# Shaping a nanobody against an SH3b domain

The target is an SH3b domain-containing protein from Rhodobacterales, and the sequence here may cover just one domain.

Target sequence: MLRHFLLASALAGVATLAGANDLDVPITENPYRDCEAAWYSIGQVQGLNPDGDGFLSVRSGPGSHFRKLDEVYNGDRLTIYEARGDWFGVVYRDDGSDFGCSTTPRPLPYRFKGWVHRNWVRVLDIG

Starting nanobody: QVQLQESGGGLVQAGGSLRLSCAASGNTFILLIVGWYRQAPGKEREFVAAISLRGRTNYADSVKGRFTISRDNAKNTVYLQMNSLKPEDTAVYYCASLIEGYWGQGTQVTVSS

The site on the target includes strand residues I80 to A83, F88 and V123, along with loop residues around A38, D86, R118 and D125. Numbering runs sequentially along each chain rather than following an antibody scheme, and every substitution is in the binder. All structures are models and all binding effects are predicted from them, with nothing measured.

## Step 1

Q: What do F29D in CDR1 and R56L in CDR2 do?

A: The pair ranks worse than the start, which remains the running best. F29 rests against target G85, D86 and R118, whereas aspartate keeps only R118, forming a salt bridge. L56 trades a hydrogen bond to target G127 for contact with I126. The pose also shifts, making blame hard to assign.

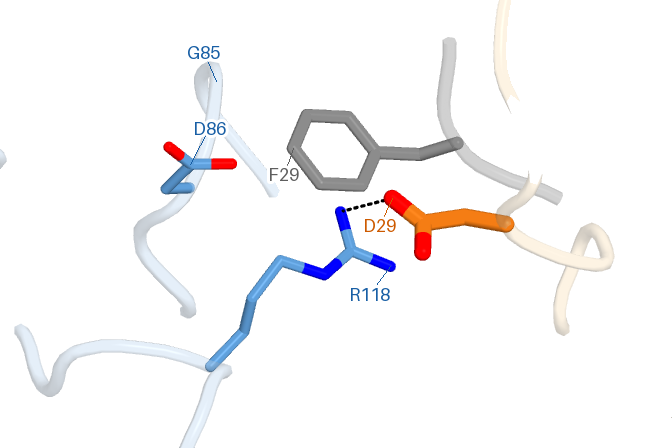
F29D beside target G85, D86 and R118, with the old side chain gray, the new one orange and target residues blue. Dashes in these pictures mark polar contacts in a single prediction; the text goes by what most predictions agree on, which may be fewer bonds.

## Step 2

Q: How do S52M and R54K in CDR2 fare?

A: Predicted binding is improved, and both enter the running best. Methionine replaces serine's hydrogen bond to target D125 with packing. K54, like arginine, bonds to D125 through its backbone and sits near the positive target R122. Binder R56 gains a backbone bond to D125, so a closer fitting loop may explain the gain.

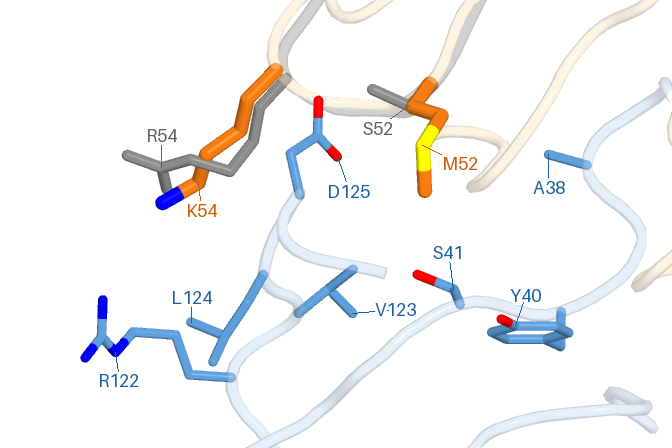
S52M and R54K near target R122, V123 and D125.

## Step 3

Q: What about L32V in CDR1 with E100M in CDR3?

A: The variant ranks far worse and is dropped. The model cannot place it reliably. L32 nestles against target I80, F88 and V123, a hydrophobic patch that shorter valine may fail to fill. E100 only grazes target A83, but its role is not isolated.

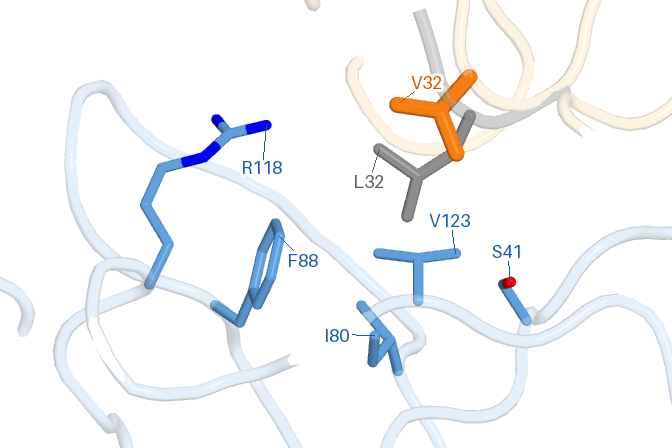
L32V laid onto the earlier pose, with target I80, F88 and V123.

## Step 4

Q: Does I33L in CDR1 matter?

A: It is predicted to weaken binding, so isoleucine stays. Leucine keeps target A38 but exchanges Y40 for W39, while binder L53 loses its backbone bond to target D125. The two side chains are isomers, which points to shape as the cause.

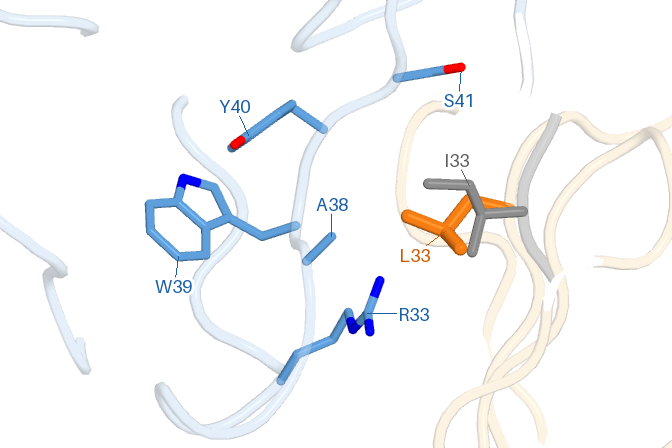
I33L among target A38, W39 and Y40.

## Step 5

Q: What happens with K54Y in CDR2, plus L98A and E100V in CDR3?

A: This trio scores far below the running best and is discarded. No dependable pose emerges. Alanine could forfeit L98's contact with target Y32, but the changes beside target D125 and A83, at positions 54 and 100, cannot be separated from it.

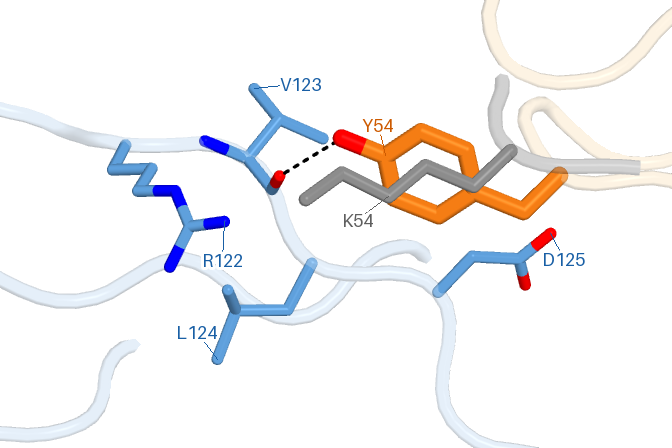
K54Y near target R122 and D125.

## Step 6

Q: How does L32F fare alone?

A: It is predicted to destabilize the complex severely, so leucine stays. With the pose uncertain, the reason is an inference: a rigid ring may not fit where leucine meets target I80, F88 and V123. Being hydrophobic does not seem to be enough.

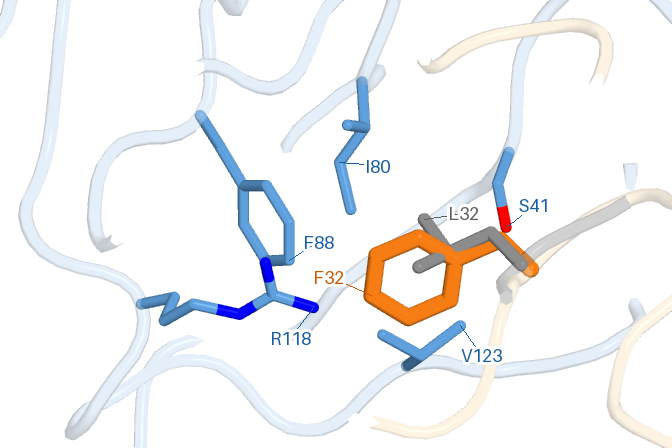
L32F laid onto the earlier pose, facing target I80, F88 and V123.

## Step 7

Q: What comes of combining F29D, L98I and I99T?

A: Predicted binding is sharply reduced, and none is kept. The model finds no convincing placement. I99 in CDR3 normally lies against target Y40, I80, Y81 and E82 and pairs its backbone with A83. Polar threonine may suit that surface poorly, though the other substitutions also alter contacting residues.

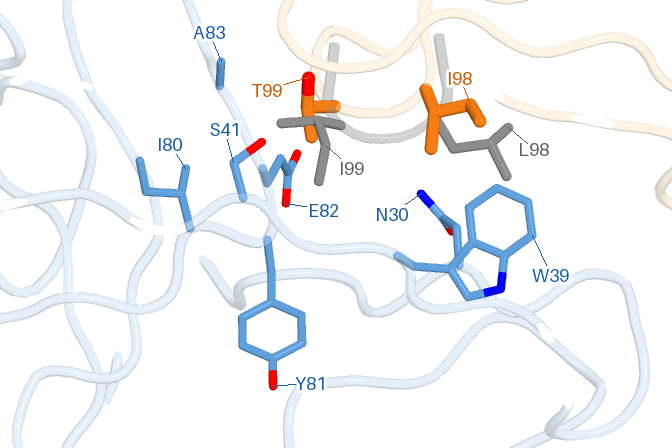
L98I and I99T near target W39 and I80 to A83.

## Step 8

Q: And L53Y and N58S in CDR2, together with I99T?

A: The set ranks far worse and is left behind. T99 keeps the backbone bond to target A83 and contact with E82, but loses Y40, I80 and Y81. Y53 still meets target V123, yet its backbone bond to D125 disappears, as does binder M52's packing there. S58, like asparagine, makes only slight contact. Losses in two loops plausibly add up.

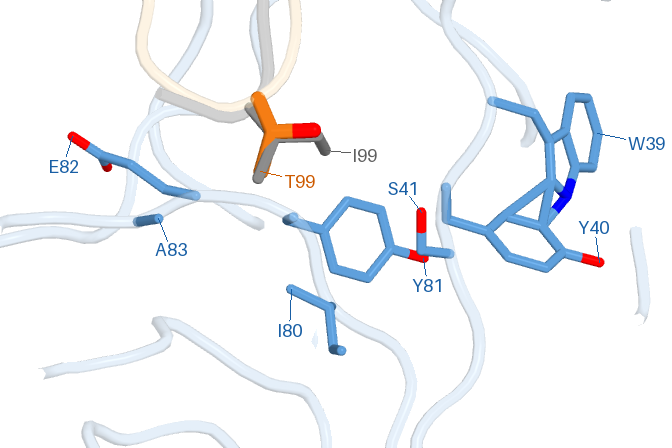
I99T beside target Y40 and I80 to A83.

## Step 9

Q: Where do F29Y, R56Q and E100D lead?

A: They score far below the running best and are rejected. F29's contacts around target D86 and R56's bonds to target D125 and G127 are at stake, but without a trustworthy pose, the contacts cannot explain the drop.

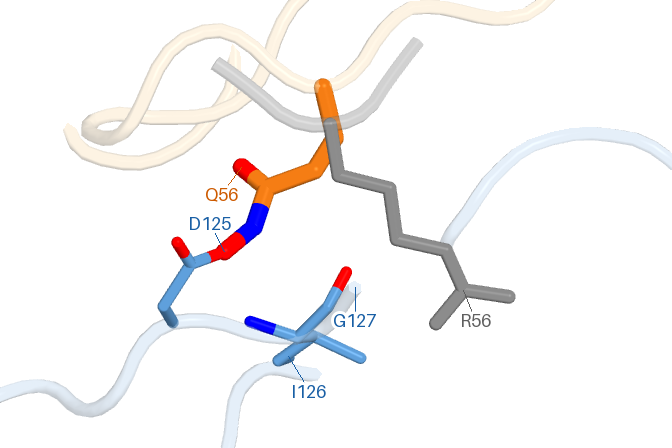
R56Q near target D125, I126 and G127.

## Step 10

Q: What does F29Q do by itself?

A: Predicted binding is reduced, so phenylalanine remains. Glutamine hydrogen bonds to target D86 and R118 but gives up packing against G85 and D86. Exposed polar groups already bond with water, so the new bonds may not repay the loss of the ring.

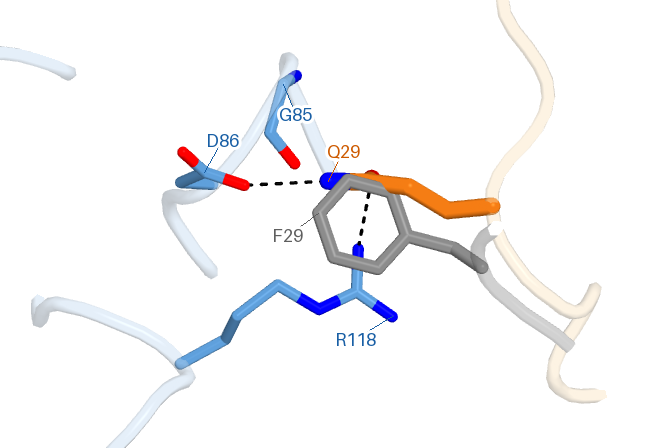
F29Q with target G85, D86 and R118.

## Step 11

Q: How does CDR2 respond to K54Y, R56V and N58K?

A: Together they are predicted to strengthen binding, and all join the running best. Y54 keeps its backbone bond to target D125 while removing a positive charge near R122. V56 loses the bond to target G127 but leans on D125. K58 turns a faint contact into a hydrogen bond to target E36's backbone, and binder F47 also gains contact with E36.

Less repulsion and closer packing may both help, though no substitution earns individual credit. K54Y also appears in step 5, so its companions and background evidently matter.

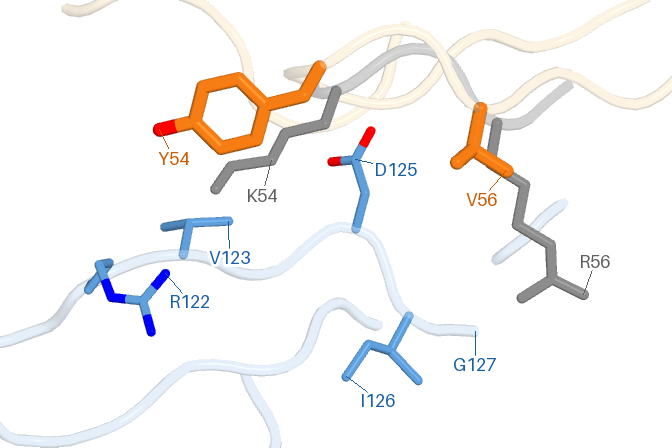
K54Y and R56V near target R122, D125 and G127.

## Step 12

Q: What is the effect of F29W?

A: Predicted binding is essentially unchanged, and the running best keeps F29. Tryptophan loses target G85 but still covers D86 and R118, adding a hydrogen bond to D86. Beside the glutamine result, this suggests that broad ring contact matters more than hydrogen bonding here.

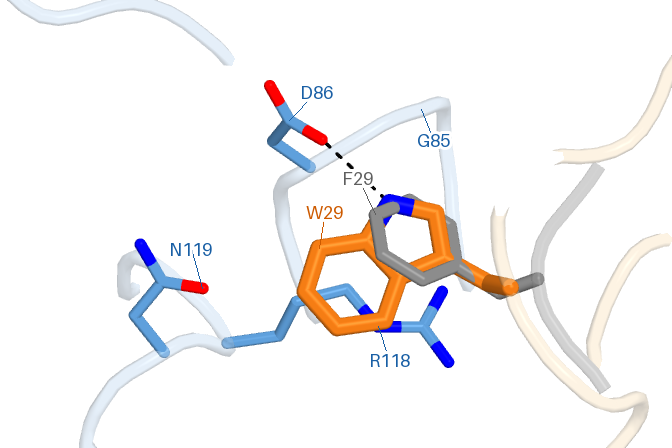
F29W beside target G85, D86 and R118.

## Step 13

Q: What follows from F29L, L32H and I33P in CDR1?

A: The design ranks far worse and is set aside. The pose shifts, leaving L29 without a stable contact and H32 away from target I80, F88 and V123. P33 moves from target A38 to W39 and Y40, while binder M52 and L53 lose their packing on target D125 and V123. New contacts elsewhere apparently cannot compensate.

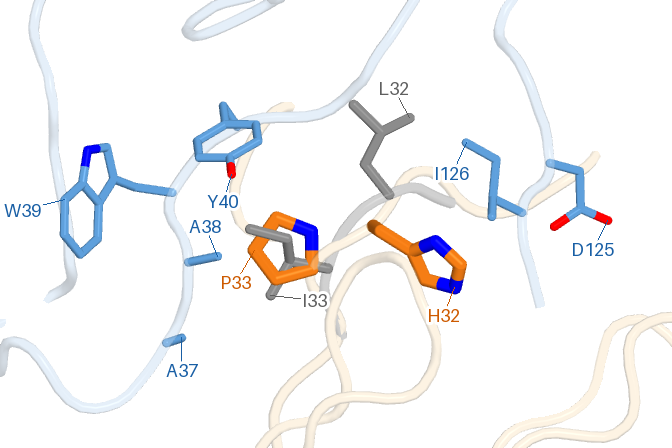
L32H and I33P near target W39, Y40 and D125, with the old binder laid onto the new pose.

## Step 14

Q: What does I30P change in CDR1?

A: It is predicted to stabilize the complex and joins the running best. Contacts do not explain this: both residues merely brush target R118, and binder F29 loses contact with target G85. Proline restricts the backbone and might hold the loop in a useful shape.

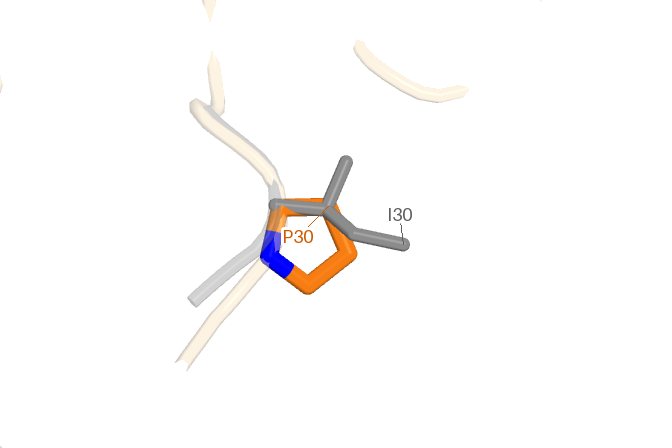
I30P, with no target residue close enough to be drawn.

## Step 15

Q: How does V56S compare?

A: It ranks about level with the running best, so valine stays. Serine preserves the packing and backbone bond to target D125 and adds a bond to that residue's backbone. The shared main-chain contact may count for more than the choice between these small side chains.

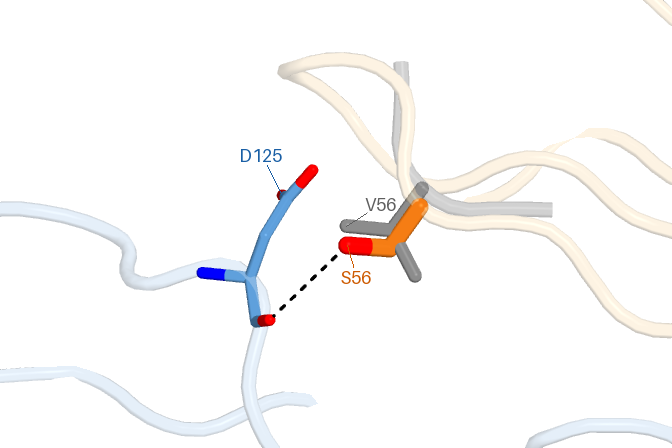
V56S beside target D125.

## Step 16

Q: What is the result of L32F, I33G and M52S?

A: Predicted binding is greatly reduced, and the running best stands. No reliable pose is found. L32F is already damaging alone in step 6. Glycine also removes the side chain that meets target A38 and S41, and serine may lose methionine's reach across target D125 and I126.

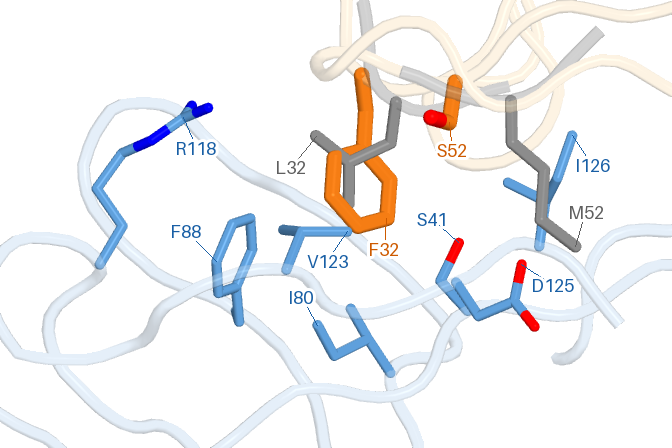
L32F and M52S near target I80, F88, V123 and D125.

## What this target wants

The best design comes from step 14 and carries I30P, S52M, R54Y, R56V and N58K. It ranks far better than the start, with a confidently predicted interface.

Final nanobody: QVQLQESGGGLVQAGGSLRLSCAASGNTFPLLIVGWYRQAPGKEREFVAAIMLYGVTKYADSVKGRFTISRDNAKNTVYLQMNSLKPEDTAVYYCASLIEGYWGQGTQVTVSS

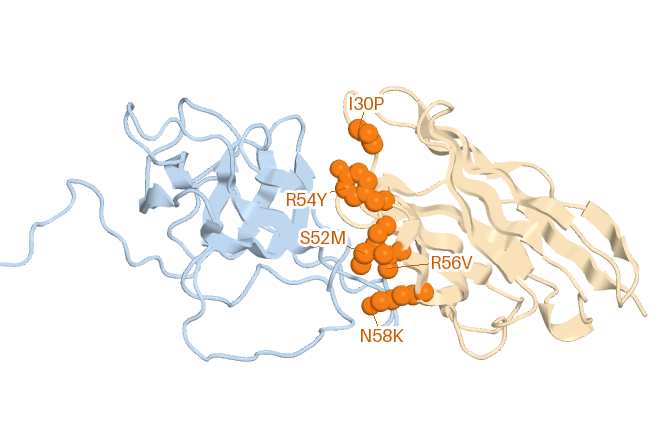
The final complex, with the target pale blue, the binder pale orange and side chains that differ from the start as orange spheres.

The predictions favor binder L32 against target I80, F88 and V123, and I99 along the target strand from I80 to A83. Position 33 prefers isoleucine to leucine. Position 29 suits phenylalanine or tryptophan over target D86 and R118, with proline next door at 30. Framework residues F47 and W103 add contacts with target D34, A37 and Y32.

In CDR2, the favored loop surrounds target D125 with backbone hydrogen bonds from positions 53 to 56. It has methionine at 52, leucine at 53, uncharged tyrosine at 54, a small residue at 56 and lysine at 58, although most of this support comes from combined substitutions.

The predictions argue against phenylalanine at 32, glutamine at 29 and changes that loosen the hold on target D125. Every combination altering L32 or I99 also scores far lower, so both look worth preserving.